The surface we are looking at belongs to the growth inhibitor PemK. It is a stretch of beta strands and neighbouring loops, where arginines lie among small hydrophobic side chains and one loop presents a phenylalanine. A helical minibinder of 93 residues covers it.

The target sequence: MRRGEVWTASRFGHDRKVVIVGHDAITRQRKAVLVVPISEVMPPGLVEPTVSDSEGTVLGVAQVPRVGEISKEGLKAHAGMLASTSVEKINMALRSTLDL

The starting binder: MSKEEEVRMLLERAAVAFKKDLKEAMFLVDQIFDIIFFATAEQAITLLKIFISGLKKIRGEVKSKKAKKIISDSIKEAKKFLKNAIEEYKRNN

Modelled complex:
Amino acid sequence: MRRGEVWTASRFGHDRKVVIVGHDAITRQRKAVLVVPISEVMPPGLVEPTVSDSEGTVLGVAQVPRVGEISKEGLKAHAGMLASTSVEKINMALRSTLDL
Amino acid sequence: MSKEEEVRMLLERAAVAFKKDLKEAMFLVDQIFDIIFFATAEQAITLLKIFISGLKKIRGEVKSKKAKKIISDSIKEAKKFLKNAIEEYKRNN
């Protein structure tokens, strides 16, 4: 599990695409991982960028203000990698959301 | 703001949106599901009861057949979520 990976996460019997945004060293050492959910229904906003995978497929809108922790056991399936440009959009949105 | 306060606020906004802008209403419902997705099983049970109760109230207030169907589908989904949250809570307690 590495930063920028897209996974299908499951909680309470429901699946959600998420992107890992936690630091790789922290992710390796802990049972939980910091993720951002990807929405197929929300419009993009100032801190909610549209994101694509490394193959150019639009995945949806990254809900960066909803960044949260999920158990690694809840990550059911690897679904690819974000494009590097989409990772940079998430980086900028995280800095803005956190006032960094 | 607590997760409960945020869900109640989003429900108040959704009540208005279901009468005027179904796209916005669906955005608000999606946000509530996301709040619950990241909650503990115990918190999720509480939030889902509030959410389902709130959706039933809104369904009684709207006239649009399309809005009523979207709300009914959301209630059905929230009830599945609730069943699974209860099962997870029982496994851990």
């Amino acid at each position: 599990m590495r930063r920028g990976e897209v996974w299908t996460a499951s909680r309470f019997g429901h699946d959600r695409k998420v992107v890992i945004v936690g630091h790789d060293a922290i992710t390796r050492q802990r049972k939980a991982v910091l993720v951002v959910p990807i929405s197929e229904v929300m419009p993009p906003g100032l801190v909610e960028p549209t994101v694509s995978d490394s193959e150019g497929t639009v995945l949806g809108v990254a809900q960066v203000p909803r960044v949260g922790e999920i158990s690694k056991e809840g990550l059911k399936a690897h679904a690819g990698m974000l494009a590097s440009t989409s990772v940079e959009k998430i980086n900028m949105a995280l800095r803005s959301t956190l006032d960094l | 703001m607590s997760k409960e306060e945020e869900v109640r606020m989003l429900l108040e906004r959704a009540a208005v949106a279901f009468k005027k802008d179904l796209k916005e209403a669906m955005f608000l419902v999606d946000q509530i599901f996301d709040i619950i997705f990241f909650a503990t099983a115990e918190q999720a049970i509480t939030l889902l009861k509030i959410f389902i109760s709130g959706l039933k109230k809104i369904r009684g207030e709207v006239k649009s057949k399309k809005a009523k169907k979207i709300i009914s589908d959301s209630i059905k989904e929230a009830k599945k979520f609730l069943k699974n949250a209860i099962e997870e809570y029982k496994r851990n307690n």

The binder's second helix runs across the strands, near the target's Arg16, Pro37 and Arg66, while its fourth helix meets the target's Phe12 and His14. All structures and outcomes here are computed predictions, untested by experiment. Each mutant is made from, and compared with, the best design so far, which we call the incumbent.

## Alanine at 37

The mutant with alanine in place of Phe37 is predicted to lose a great deal of affinity. From the second helix, the phenylalanine ring rests against the target's Ala9, Ser10, Arg11, Arg16 and Ile70. Alanine keeps only the backbone hydrogen bond to Arg11, so the likely cost is all that lost packing. Phe37 stays.

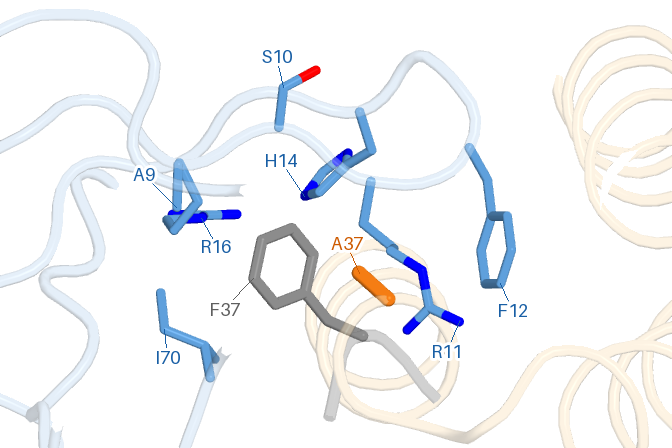
Alanine (orange) in place of Phe37 (gray), with target residues in blue, including Ala9, Arg11, Arg16 and Ile70. Only one of the repeated predictions is pictured each time, with dashes for its possible hydrogen bonds; the text follows the consensus of the predictions, so the two can differ.

## Alanine at 27

Per the model, alanine in place of Phe27 probably boosts affinity. The ring, also on the second helix, lies on the target's loop at Val41, Met42 and Pro43, whereas alanine only grazes the first two. Meanwhile the binder's Phe33 and Phe37 gain contact with target His14, so shedding bulk may let the helix settle better. This mutant becomes the incumbent.

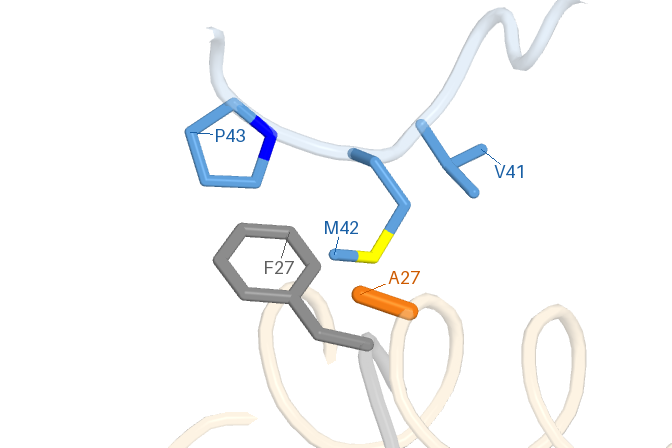
Alanine in place of Phe27, beside target Val41, Met42 and Pro43.

## Histidine at 38

Histidine in place of Phe38 is expected to leave the binder far less able to bind. At the end of the second helix, phenylalanine covers the target's Val35, Pro37 and Gly68; histidine holds only Pro37. The binder shifts, and its Asp30 loses its bonds to target Arg16 and Ser39. A smaller, more polar ring seems ill suited to this greasy patch.

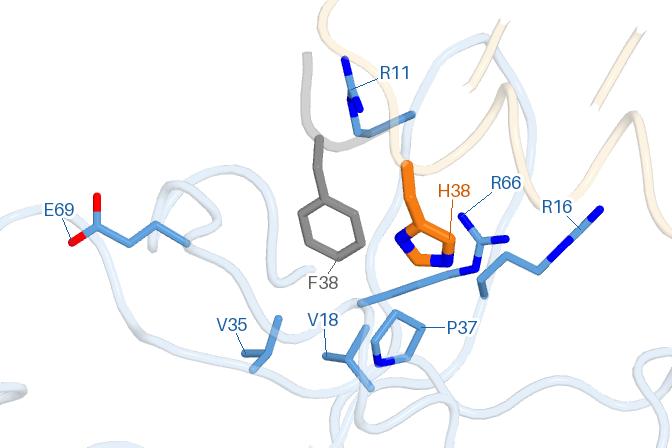
Histidine in place of Phe38, near target Val18, Val35, Pro37 and Arg66.

## Tyrosine at 77

Where we put tyrosine in place of Glu77, predicted affinity is preserved. Either side chain reaches from the fourth helix to form a hydrogen bond with the target's His14, which may be why little changes. A tie leaves the incumbent standing.

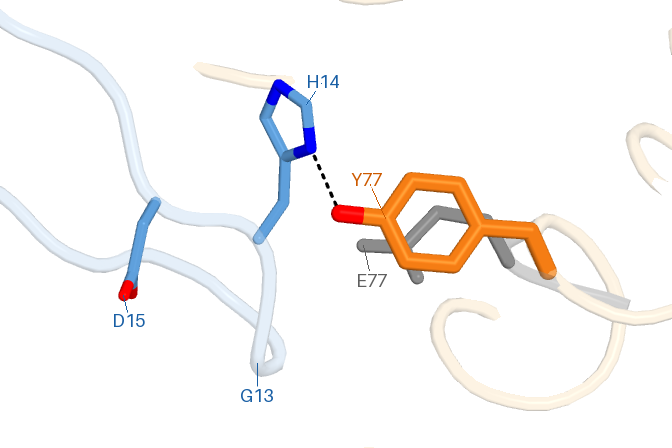
Tyrosine in place of Glu77, with target Gly13, His14 and Asp15.

## Tryptophan at 80

When the incumbent takes tryptophan in place of Lys80, modelled binding is weakened. Both residues, on the fourth helix, form a hydrogen bond to the backbone of target Gly13, and the mutant even adds contacts elsewhere. The contacts do not explain this loss, and we keep lysine.

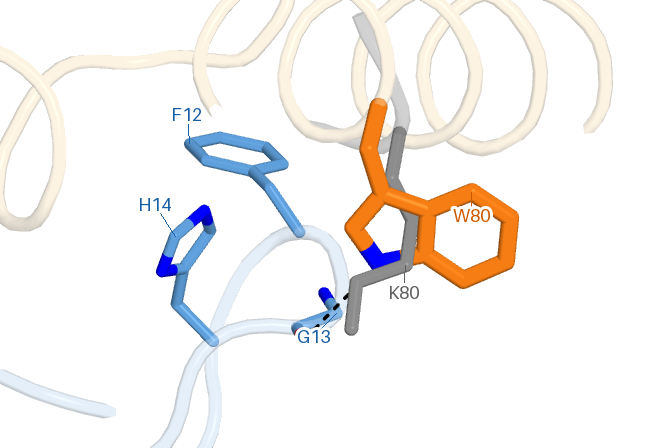
Tryptophan in place of Lys80, beside target Phe12, Gly13 and His14.

## Isoleucine at 34

The computed effect of isoleucine in place of Asp34 is strongly positive. On the second helix, aspartate forms a salt bridge with the target's Arg16 and touches Pro37. Isoleucine gives up the bridge and nestles against target Arg16, Pro37 and Arg66.

Remember that arginine has a hydrocarbon stem as well as a charged tip, and that burying a carboxylate means stripping away its water. A compact hydrophobic residue plausibly gets the better bargain here. The incumbent now carries both Ala27 and Ile34.

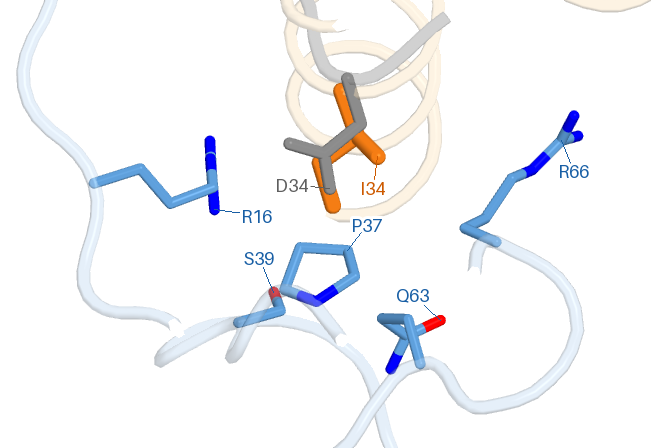
Isoleucine in place of Asp34, among target Arg16, Pro37 and Arg66.

## Tryptophan at 34

The mutant with tryptophan in place of Ile34 is expected to lose affinity sharply. It reaches the target's Val18 and keeps Arg16 and Pro37, but lets go of Arg66. Along the helix, the binder's Ala27 and Gln31 come away from target Met42, suggesting that the big ring props the helix up. Ile34 remains.

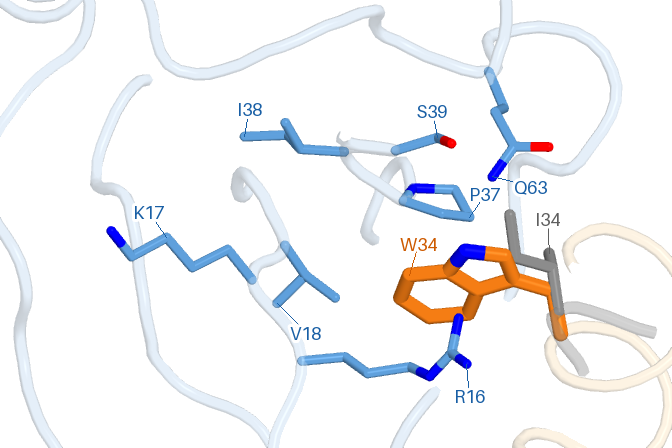
Tryptophan in place of Ile34, with target Arg16, Val18 and Pro37.

## Leucine at 88

According to the model, leucine in place of Glu88 probably does not alter affinity. In the incumbent, this fourth-helix glutamate leans on the target's Phe12, and leucine does the same. Extra hydrophobicity apparently buys nothing, so glutamate stays.

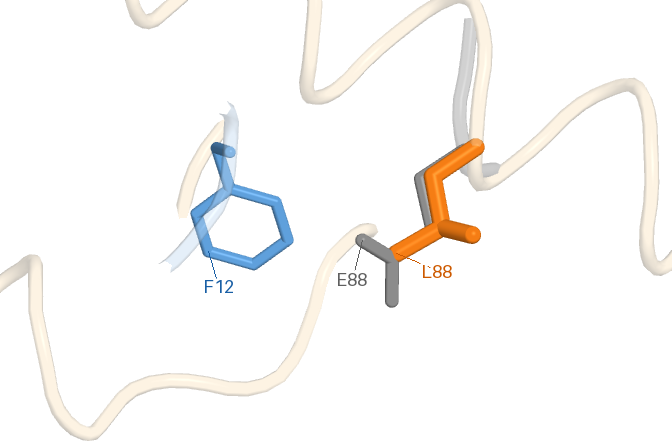
Leucine in place of Glu88, next to target Phe12.

## Isoleucine at 84

Isoleucine in place of Asn84 is predicted to leave the binder about as able to bind. One turn back along that helix, asparagine touches the target's Phe12 and bonds to its backbone. Isoleucine loses the hydrogen bond, but the binder's Lys80 makes one to target Gly13, perhaps compensating. The incumbent holds.

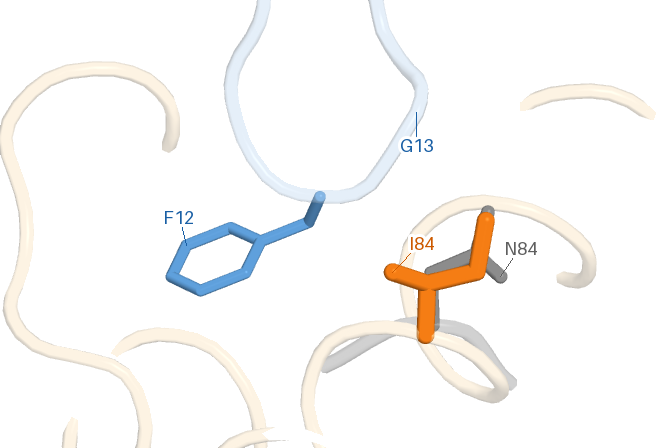
Isoleucine in place of Asn84, beside target Phe12 and Gly13.

## Methionine at 37

With methionine in place of Phe37, modelled affinity holds steady. Methionine meets the same target residues as the ring, Ala9, Ser10, Arg11, His14 and Arg16, and keeps the backbone hydrogen bond. Set beside the alanine result, this suggests that the position needs hydrophobic bulk, aromatic or otherwise. We continue with phenylalanine.

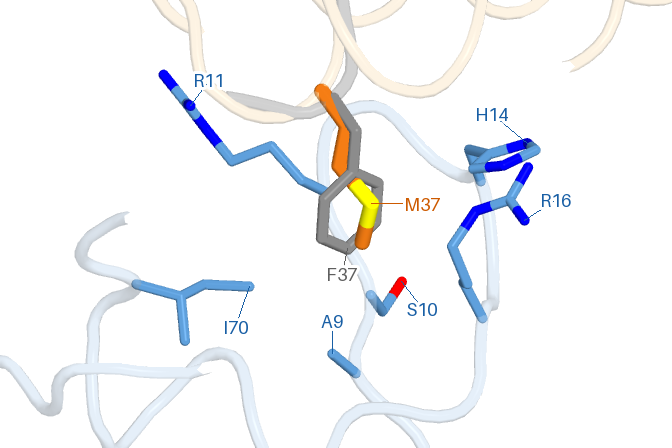
Methionine in place of Phe37, with target Ala9, Ser10, Arg11, His14 and Arg16.

## Threonine at 30

When threonine is introduced in place of Asp30, predicted binding weakens. This second-helix aspartate makes a salt bridge to the target's Arg16 and a hydrogen bond to Ser39, while touching Val41. Threonine sits against target Val41 and Met42 but makes neither polar link, which probably accounts for the drop.

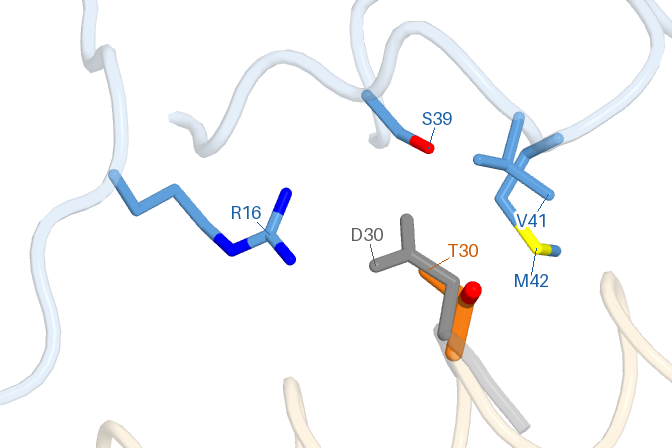
Threonine in place of Asp30, near target Arg16, Ser39, Val41 and Met42.

## Methionine at 41

The predicted effect of methionine in place of the binder's Ala41 is neutral. From the third helix, alanine already touches the target's Phe12. Methionine does too, but the binder's Ala44 loses its contact with that ring, so one contact may simply replace another.

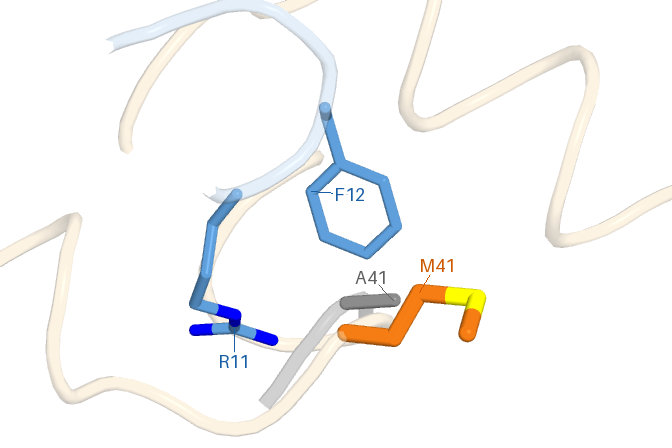
Methionine in place of Ala41, beside target Arg11 and Phe12.

## Serine at 30

The mutant with serine in place of Asp30 is computed to lose affinity. Serine only brushes the target's Arg16, Ser39, Val41 and Met42, and the salt bridge and hydrogen bond both disappear. A small hydroxyl group appears to be no substitute for the carboxylate.

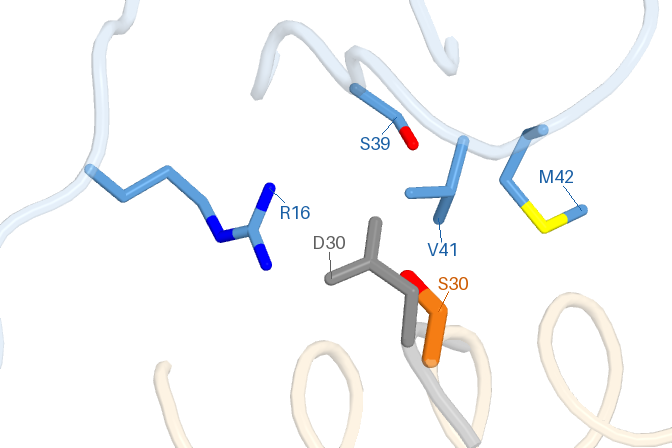
Serine in place of Asp30, with target Arg16, Ser39, Val41 and Met42.

## Tryptophan at 30

Per the model, tryptophan in place of Asp30 probably lowers affinity. It spreads over the target's Pro37, Ser39, Val41, Met42 and Gln63, yet lacks aspartate's polar links to Arg16 and Ser39. Threonine and serine share that deficit, making it the likeliest common cause. Asp30 stays.

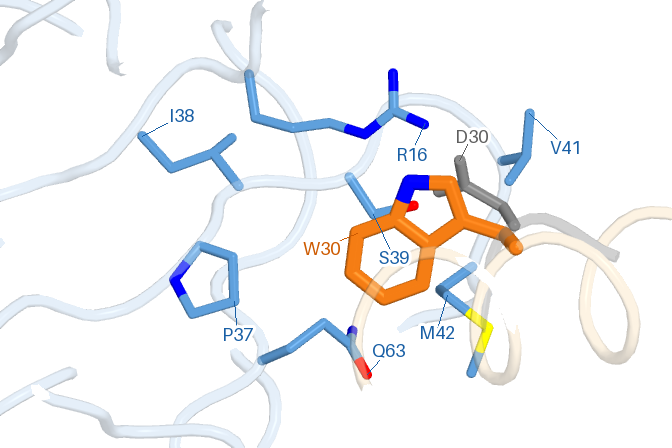
Tryptophan in place of Asp30, among target Arg16, Pro37, Ser39, Val41, Met42 and Gln63.

## Leucine at 41

Leucine in place of Ala41 is expected to leave the binder roughly as able to bind. Like methionine, it keeps the contact with target Phe12 while the binder's Ala44 loses its own. There seems to be room for a larger residue but no reward, and we retain alanine.

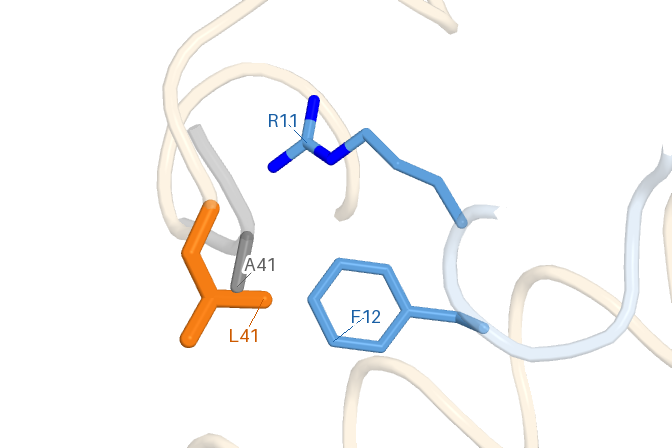
Leucine in place of Ala41, next to target Arg11 and Phe12.

## Glutamate at 80

Where glutamate stands in place of Lys80, computed affinity is preserved. In the present incumbent, lysine merely skims the target's Phe12, as does glutamate. So slight a contact may explain why reversing the charge matters little. The incumbent is unchanged.

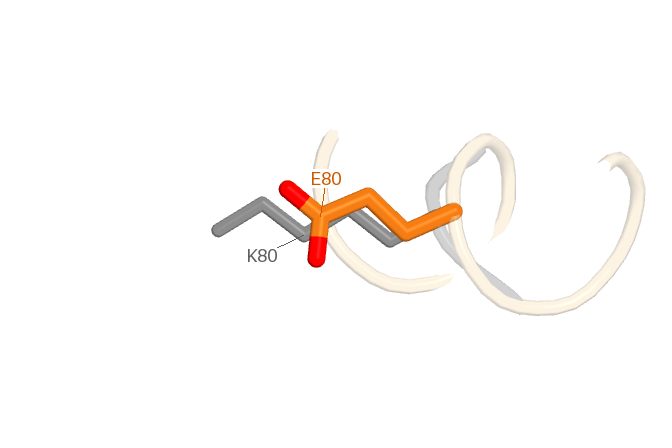
Glutamate in place of Lys80, with no target residue near enough to be drawn.

## Methionine at 81

When the incumbent receives methionine in place of Phe81, predicted binding improves. Both side chains reach from the fourth helix to the target's Phe12 and His14, so the differences lie around them. The binder's Ile36 now meets Phe12 as its Ala41 lets go, its Lys80 bonds to the backbone of target Gly13, and its Glu88 pairs with target Arg11.

A flexible side chain may let the neighbours fit this loop better, although those two polar links also appear in mutants that gain nothing. We carry Met81 forward.

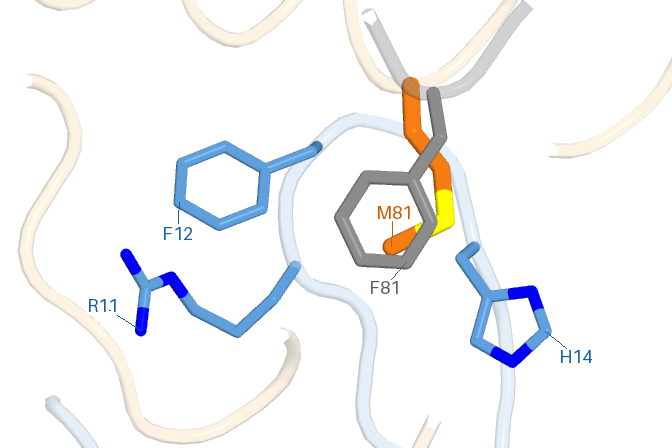
Methionine in place of Phe81, with target Arg11, Phe12 and His14.

## Glutamine at 6

The modelled effect of glutamine in place of Glu6 is neutral. A salt bridge from the first helix to the target's Arg66 becomes a hydrogen bond, suggesting that the charge is dispensable here. We keep glutamate.

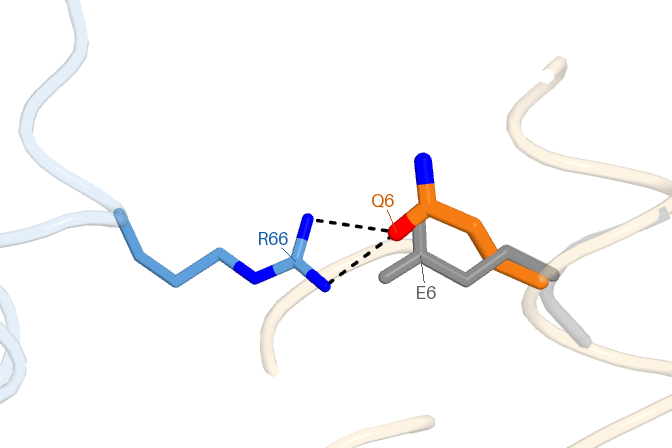
Glutamine in place of Glu6, beside target Arg66.

## The design and its target

The best design overall has alanine in place of Phe27, isoleucine in place of Asp34 and methionine in place of Phe81. It is predicted to bind far better than the starting binder, and its interface is modelled with confidence.

Its sequence: MSKEEEVRMLLERAAVAFKKDLKEAMALVDQIFIIIFFATAEQAITLLKIFISGLKKIRGEVKSKKAKKIISDSIKEAKKMLKNAIEEYKRNN

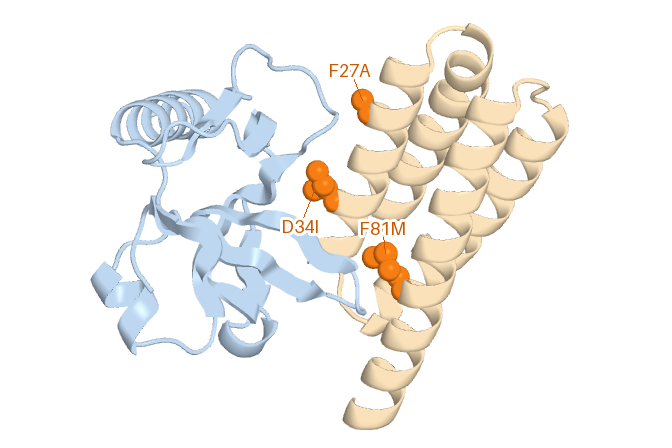
The whole complex, with the target pale blue, the binder pale orange, and the binder's Ala27, Ile34 and Met81 side chains as orange spheres.

So what does PemK want from a binder? The predictions favor a second helix that carries the interface through positions 30, 34, 37 and 38. That means aspartate at 30 for the target's Arg16 and Ser39, and a compact hydrophobic residue at 34 against target Pro37 and the nearby arginines. It also means phenylalanine or methionine at 37, and phenylalanine at 38. Around that core, they favor a small residue at 27 and methionine at 81, facing the target's Phe12 and His14.

Binder positions 6, 41, 77, 84 and 88 tolerate the mutations tried, without predicted gain. The predictions advise against trimming 37 to alanine, putting histidine at 38, giving up the carboxylate at 30, or placing tryptophan at 34 or 80.